Interviewer: The target is a type II toxin-antitoxin system RelE/ParE family toxin from Sphingomonas: MRAELSAAALRDLEAIERYWVPRDPDLYRDLTRALENTFEFLLDRPSAGSIVEKSSVRKWRIGRTPFLLFYRTKPDLLFVTRIRHQHQNWRRHN

The starting nanobody, numbered sequentially rather than by an antibody scheme, is: QVQLQESGGGLVQAGDSLRLSCAASGRTSSIKFMGWFRQAPGKEREFVAASSTVEAYGDSVKGRFTISRNNAKNTVYLQMNSLKPEDTAVYYCVAGPSGFFGGFLRAEGYDYWGQGTQVTVSS

A model of the two together, with the target as the first chain:
Amino acid sequence: MRAELSAAALRDLEAIERYWVPRDPDLYRDLTRALENTFEFLLDRPSAGSIVEKSSVRKWRIGRTPFLLFYRTKPDLLFVTRIRHQHQNWRRHN
Amino acid sequence: QVQLQESGGGLVQAGDSLRLSCAASGRTSSIKFMGWFRQAPGKEREFVAASSTVEAYGDSVKGRFTISRNNAKNTVYLQMNSLKPEDTAVYYCVAGPSGFFGGFLRAEGYDYWGQGTQVTVSS
Repeated sequence: MRAELSAAALRDLEAIERYWVPRDPDLYRDLTRALENTFEFLLDRPSAGSIVEKSSVRKWRIGRTPFLLFYRTKPDLLFVTRIRHQHQNWRRHN
Repeated sequence: QVQLQESGGGLVQAGDSLRLSCAASGRTSSIKFMGWFRQAPGKEREFVAASSTVEAYGDSVKGRFTISRNNAKNTVYLQMNSLKPEDTAVYYCVAGPSGFFGGFLRAEGYDYWGQGTQVTVSS
């Protein structure tokens, strides 16, 4: 199984870096390390994330950080749709 | 120290395919990320694709380009399909021990750069 970041998830990471590196570089470093561990785990256990209300999207907290990984699973693919801070309004239309 | 050597560039017609290769040599045991940037004349460097535990693609190439990696050979490949004149650029191989999640969209996130290989797509 392989993982792929969507364009939106890549932009989420860029925005997180731009906002947090000047403000809390240790938080950003913790996020990047935790992301590596999160992918190693989820590629083994792609169904571990909680299903977001009546959708095909799963969510998973990224280590001990305040960030959530949103993803879908397909045969041989874990597709990351968003990476959001837990206090962001990630359920915009819910 | 790590050295990166690109190959596979050239002149092709719109709609054609090319496959770029990049081999890393030297102290390669610490490389976690390999990928590609490109620079068209008069433009800034643009992220094309990166590979590690996860893959990512720039918006302008998604669906047309595929990155793959052979870790045993310390080699990354870029399969470029359905080439357009807009794809004309110098393509740079990049690698680094860190920065995948923190900087792979930014050139500063990669410690090592190749010399580049020219890809020219005529209409």

Designer: Every structure and outcome here is a computed prediction, not a measurement.

Interviewer: The first mutant is V54->S in the binder's CDR2, where valine rests against target A3, E4, L5 and F39. Is it worth pursuing for binding?

Designer: No, it is predicted to bind far worse, and no reliable pose emerges. Serine's hydroxyl probably suits this largely nonpolar patch poorly.

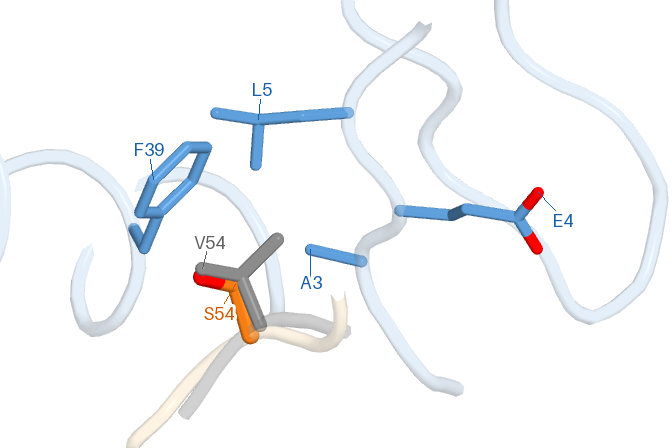
V54->S is shown with target A3, E4, L5 and F39, the old side chain in gray, the new in orange and the target residues in blue. Throughout, dashed lines are the polar contacts of just the one model drawn; the description keeps to bonds found in a majority of the models.

Interviewer: Does V54->A, paired with L105->G in CDR3, leave binding intact? The leucine lies against target L10 and E14.

Designer: Yes, predicted binding is essentially untouched, so the starting design remains the current lead. Alanine keeps target A3 and F39, while glycine only grazes L10. Neither larger side chain seems essential.

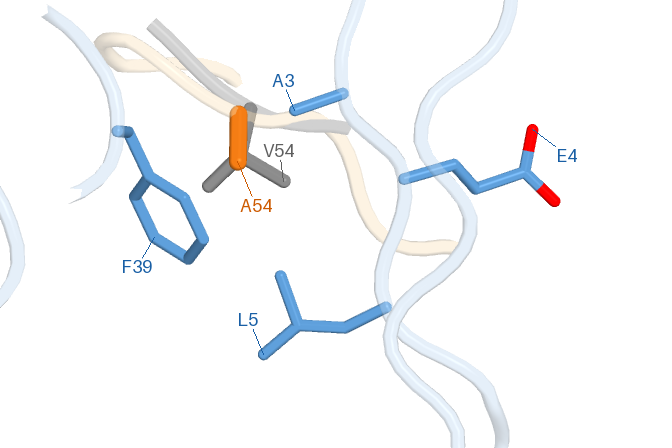
V54->A is shown with target A3, E4, L5 and F39.

Interviewer: Binder A56 sits against target L5 and L10, and binder G102 makes a backbone hydrogen bond to target Y28. Do A56->D and G102->A make a better binder?

Designer: No, a far worse one in the prediction, with no dependable pose. A charge beside two leucines could be costly, as could losing glycine's flexibility, but the effects can't be separated.

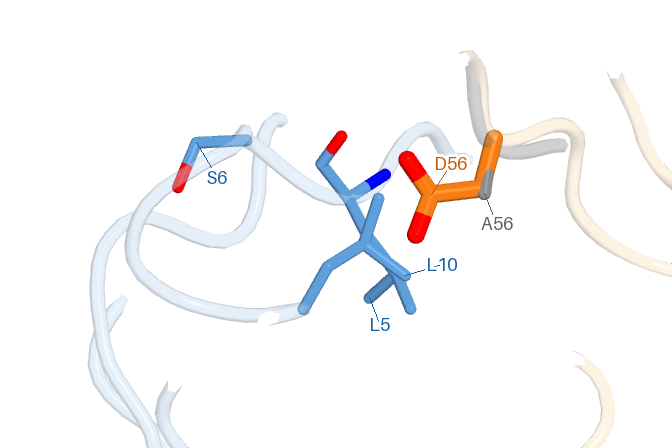
A56->D is laid onto the earlier pose beside target L5, S6 and L10.

Interviewer: Binder F101 contacts target T32, L35, E36 and F39, with a backbone hydrogen bond to Y28. Binder R106 forms a salt bridge with target E17. Is F101->K with R106->Y worth pursuing?

Designer: No, it is expected to bind worse. Lysine finds no stable contact, and binder F100 takes over part of its patch. Tyrosine hydrogen-bonds to target E14 instead of pairing with E17. Either loss could matter.

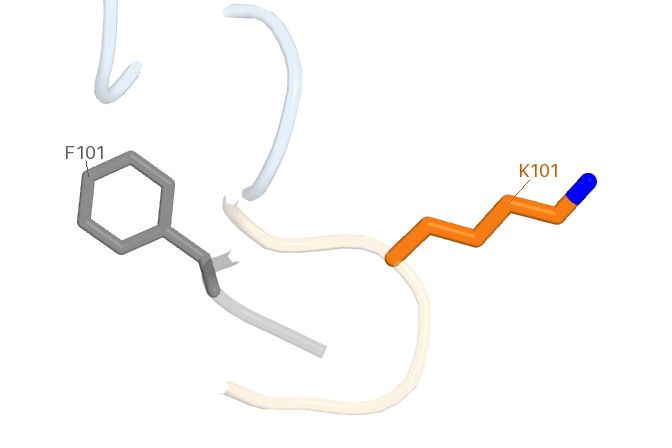
F101->K is shown with the old binder laid onto the new pose.

Interviewer: Does V54->A alone, beside target A3, E4, L5 and F39, leave binding intact?

Designer: Yes, computed binding is about the same, and the swap isn't kept. Alanine still reaches target A3 and F39. Set against serine, this suggests the site tolerates shrinking better than polarity.

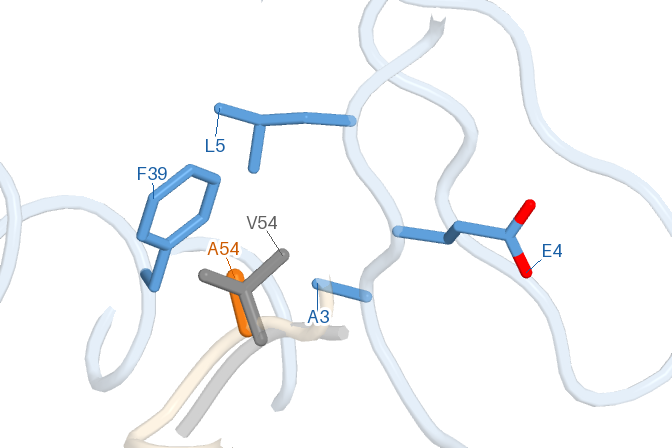
V54->A appears beside target A3, E4, L5 and F39.

Interviewer: Binder F33, in CDR1, has no lasting target contact. Binder E55 bridges to target R2, lies near E4, and pairs its backbone with A3 and L5. Do F33->V and E55->L make a better binder?

Designer: Yes, they are predicted to, and this becomes the current lead. V33 makes no stable contact either, and L55 keeps the backbone hydrogen bonds. Relieving repulsion from target E4 may outweigh the lost salt bridge, though either swap could be responsible.

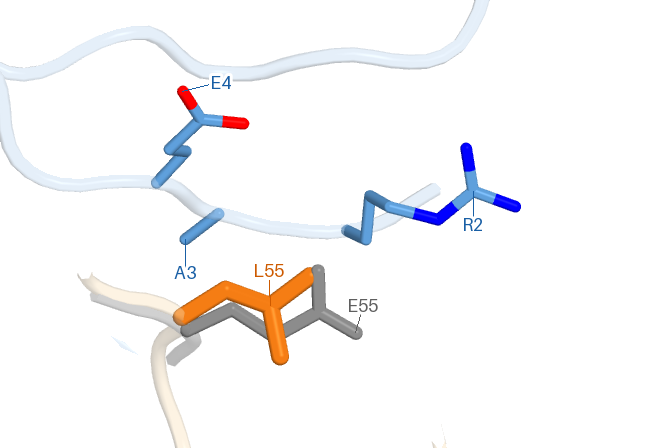
E55->L is shown with target R2, A3 and E4.

Interviewer: Binder Y57 leans on target E4, and binder G103 just brushes target E17. Is Y57->F with G103->Y worth pursuing?

Designer: No, modelled binding is worse. Both positions keep similar contacts, while binder F101 loses target Y28. The contacts don't reveal whether the missing hydroxyl or the added bulk is to blame.

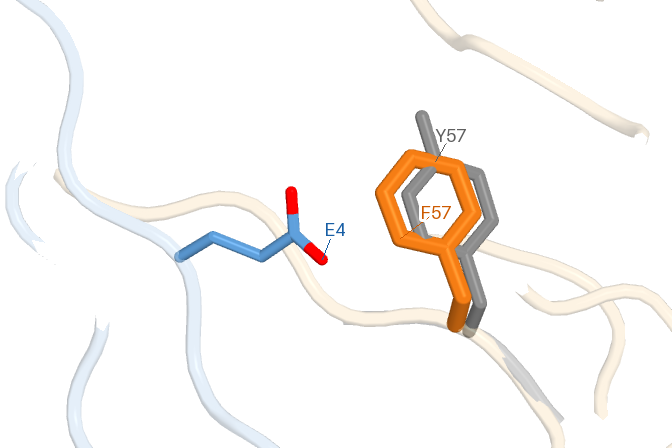
Y57->F is shown with target E4.

Interviewer: Binder G99, in CDR3, has no consistent target contact. Does G99->F leave binding intact?

Designer: No, it is predicted to impair binding. The ring only skims target L5, so it gains little and may disturb a loop shape that glycine allows.

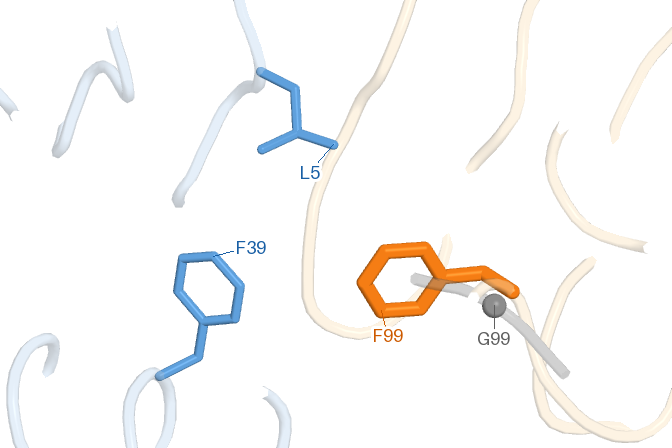
G99->F is shown with target L5 and F39.

Interviewer: Binder V54 now touches target A3, L5 and F39, while binder G102 grazes target E17 and Y28. Do V54->T and G102->S make a better binder?

Designer: No, a far worse one, as computed. Serine hydrogen-bonds to target E17 and Y28, but binder positions 54 and 104 both lose target L5. The new bonds apparently don't compensate for polarity at 54, a side chain at 102, or both.

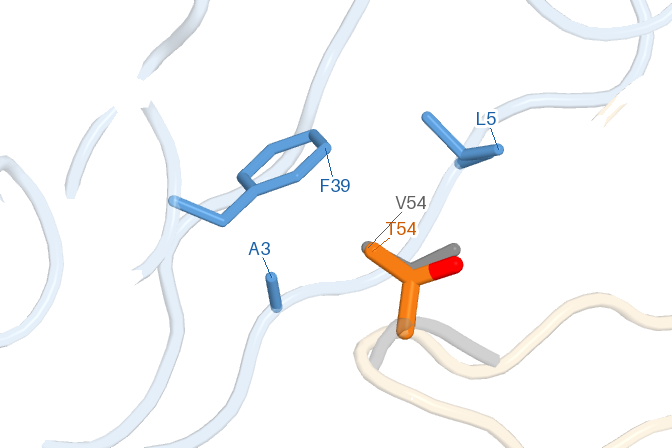
V54->T is shown with target A3, L5 and F39.

Interviewer: Is R106->Y worth pursuing alone, replacing the arginine that pairs with target E17?

Designer: No, it is predicted to bind worse. Tyrosine lies against target E14 and hydrogen-bonds to it, but this acidic stretch of helix seems to prefer a positive partner.

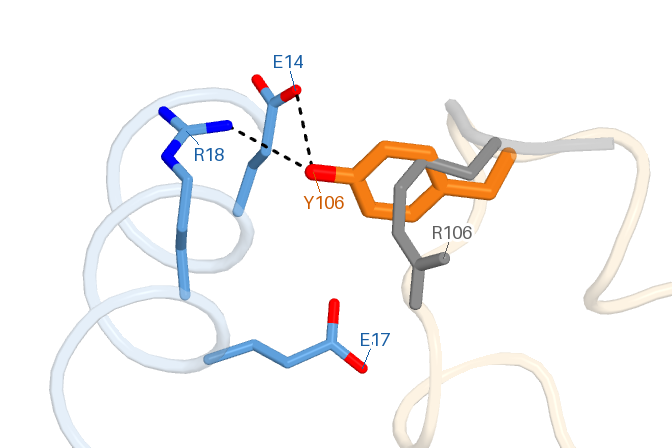
R106->Y is shown with target E14, E17 and R18.

Interviewer: Binder F100 now covers target L35, E36 and F39, and binder V54 meets target A3, L5 and F39. Do V54->I and F100->H leave binding intact?

Designer: No, predicted binding falls sharply. Isoleucine keeps valine's partners, while histidine hardly reaches target E36. Lost nonpolar packing at 100 or crowding at 54 could explain it.

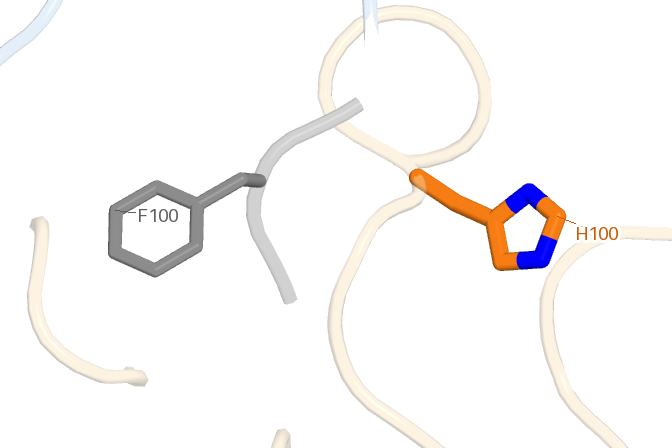
F100->H is shown with the old binder laid onto the new pose.

Interviewer: Binder A56 rests on target L10. Does A56->L make a better binder?

Designer: No, a far worse one in the model. Leucine contacts target L5 instead, and binder F104 loses both L5 and L10 of the target. The extra bulk probably displaces that ring.

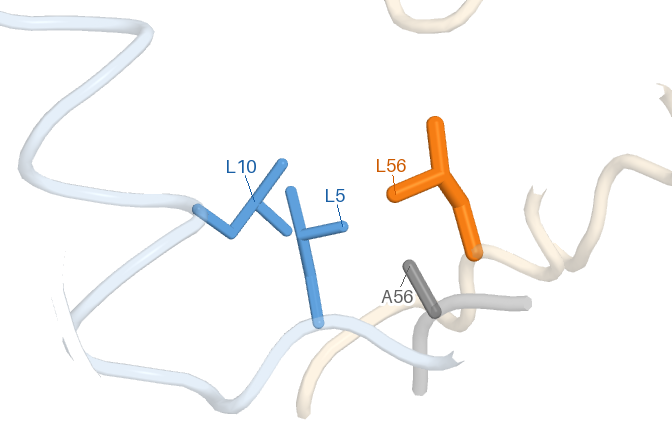
A56->L is shown with target L5 and L10.

Interviewer: Is F100->N worth pursuing, replacing the ring against target L35, E36 and F39?

Designer: Yes, it is predicted to bind better and becomes the current lead. Asparagine takes different partners, hydrogen-bonding to target E17 and Y28. Its amide likely fits that polar pair in a way that histidine, in its double mutant, does not.

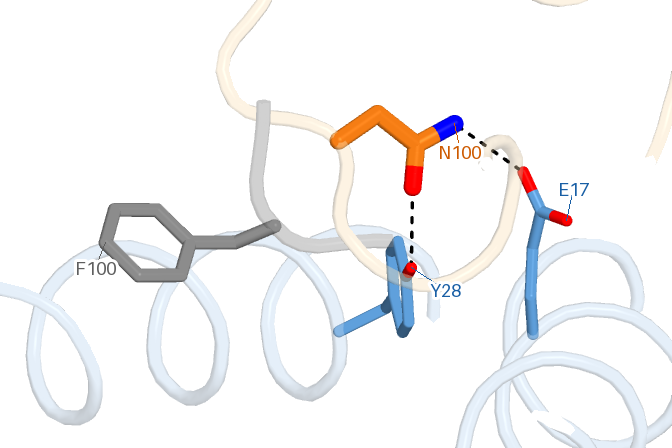
F100->N is shown with target E17 and Y28, the old binder laid onto the new pose.

Interviewer: Binder V54 still sits against target A3, L5 and F39. Does V54->K leave binding intact?

Designer: No, modelled binding is severely impaired, and the pose is uncertain. A long, charged side chain is probably hard to accommodate in this nonpolar spot.

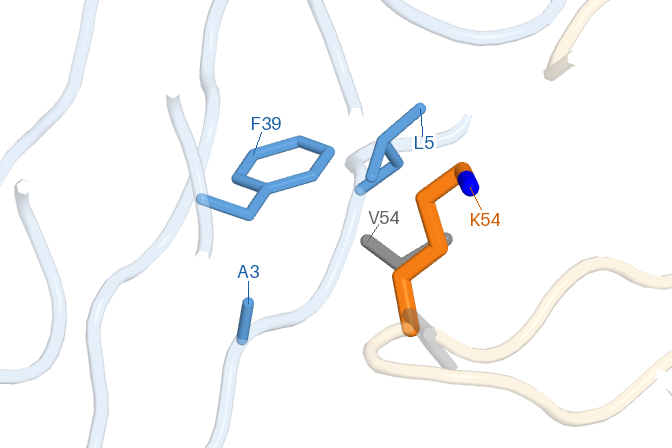
V54->K is shown with target A3, L5 and F39.

Interviewer: Binder L105 now touches target L10 and R11. Does L105->R make a better binder?

Designer: Yes, by prediction it does, and it joins the current lead. Arginine keeps target L10 and adds a salt bridge to E14. That seems to outweigh the like charge of nearby target R11, which loses its bridge to binder D59.

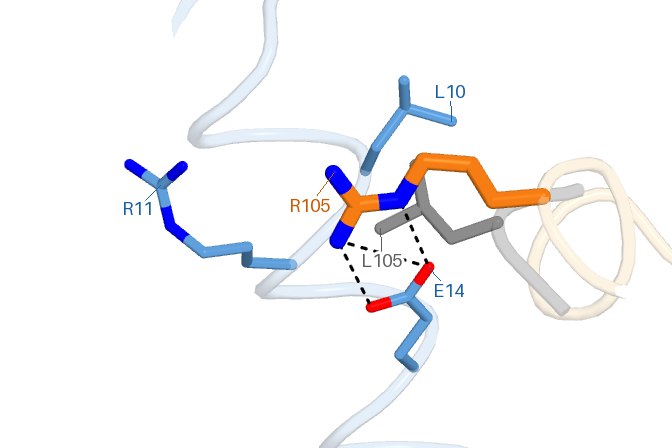
L105->R is shown with target L10, R11 and E14.

Interviewer: Binder V54 contacts target A3, L5 and F39. Binder L55 touches target R2 and E4, alongside its backbone pairing. Is V54->A with L55->V worth pursuing?

Designer: Yes, it is expected to bind better, and both swaps enter the current lead. Alanine keeps the same partners, V55 retains the backbone bonds and target E4, and binder K32 regains a salt bridge with target E36. Valine's preference for extended backbones may help the pairing, but neither swap is isolated in this background.

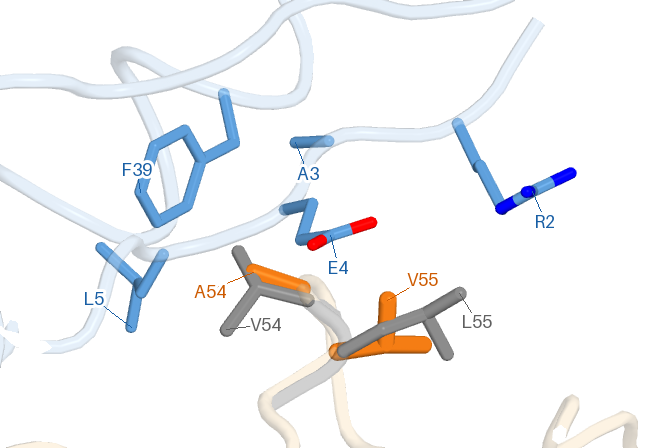
L55->V and V54->A are shown with target R2, A3, E4, L5 and F39.

Interviewer: Binder Y57 lies on target E4, and binder F101 on target L5, L35, E36 and F39. Do Y57->Q and F101->Y leave binding intact?

Designer: No, they impair predicted binding. Glutamine hydrogen-bonds to target E4, and tyrosine keeps the ring contacts while bonding to target E36. However, binder K32 loses its salt bridge, and binder A54 and F104 lose target L5 and L10 respectively. Those losses may cost more than the new bonds return.

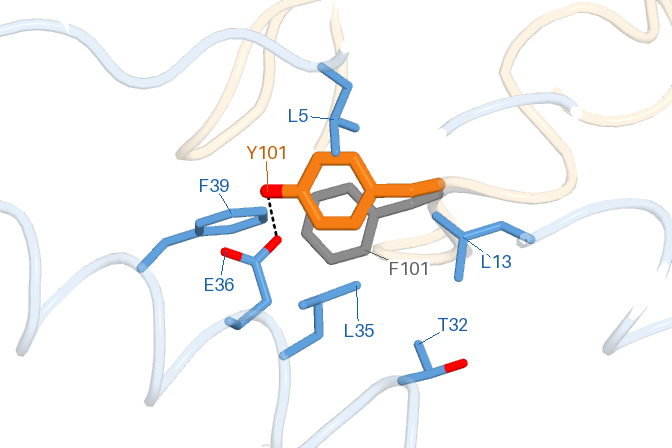
F101->Y is shown with target L5, L13, T32, L35, E36 and F39.

Interviewer: Binder G102 lightly brushes target L13, E14, E17 and Y28. Does G102->K make a better binder?

Designer: No, the prediction is a far worse one. Lysine forms no salt bridge despite the nearby acids, and binder N100 loses its hydrogen bonds to target E17 and Y28. A side chain here probably crowds or reshapes the loop.

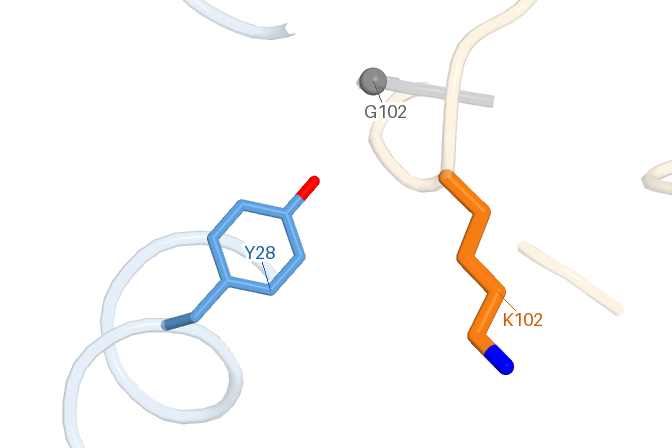
G102->K is shown with target Y28, the old binder laid onto the new pose.

Interviewer: Which design comes out best overall?

Designer: The one carrying F33->V, V54->A, E55->V, F100->N and L105->R. It has a confidently modelled interface and is predicted to bind far better than the start: QVQLQESGGGLVQAGDSLRLSCAASGRTSSIKVMGWFRQAPGKEREFVAASSTAVAYGDSVKGRFTISRNNAKNTVYLQMNSLKPEDTAVYYCVAGPSGNFGGFRRAEGYDYWGQGTQVTVSS

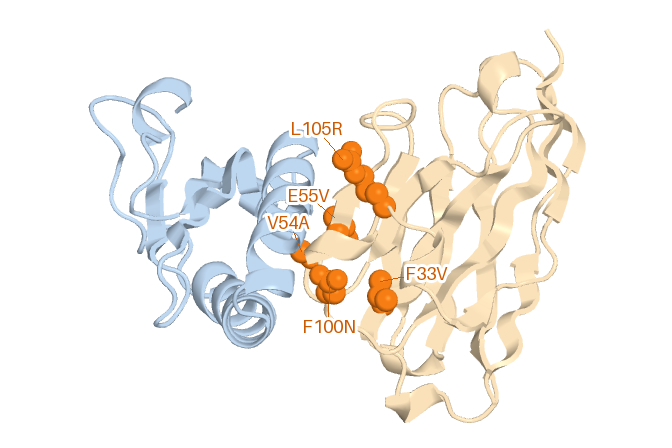
The whole complex shows the target in pale blue and the binder in pale orange, with side chains that differ from the start as orange spheres.

Interviewer: What does this target want from a binder?

Designer: In CDR2, the predictions favor pairing the backbone of binder position 55 with the target strand at A3 and L5, with an uncharged residue such as valine there. Small nonpolar side chains flank it, at 54 against target F39 and at 56 against target L10. Binder Y57 and framework K62 meet target E4, while binder K32 pairs with target E36.

In CDR3, they favor asparagine at 100 for target E17 and Y28, and arginines at 105 and 106 for target E14 and E17. The best design also keeps phenylalanines at 101 and 104, covering the target's nonpolar L5, L10, L35 and F39.

They disfavor polarity or charge at 54 and bulk at 56 or 99. Every mutant replacing binder G102 is also predicted to bind far worse, although only lysine appears alone. Extra hydrogen bonds seem a poor trade when they come at the expense of neighboring packing.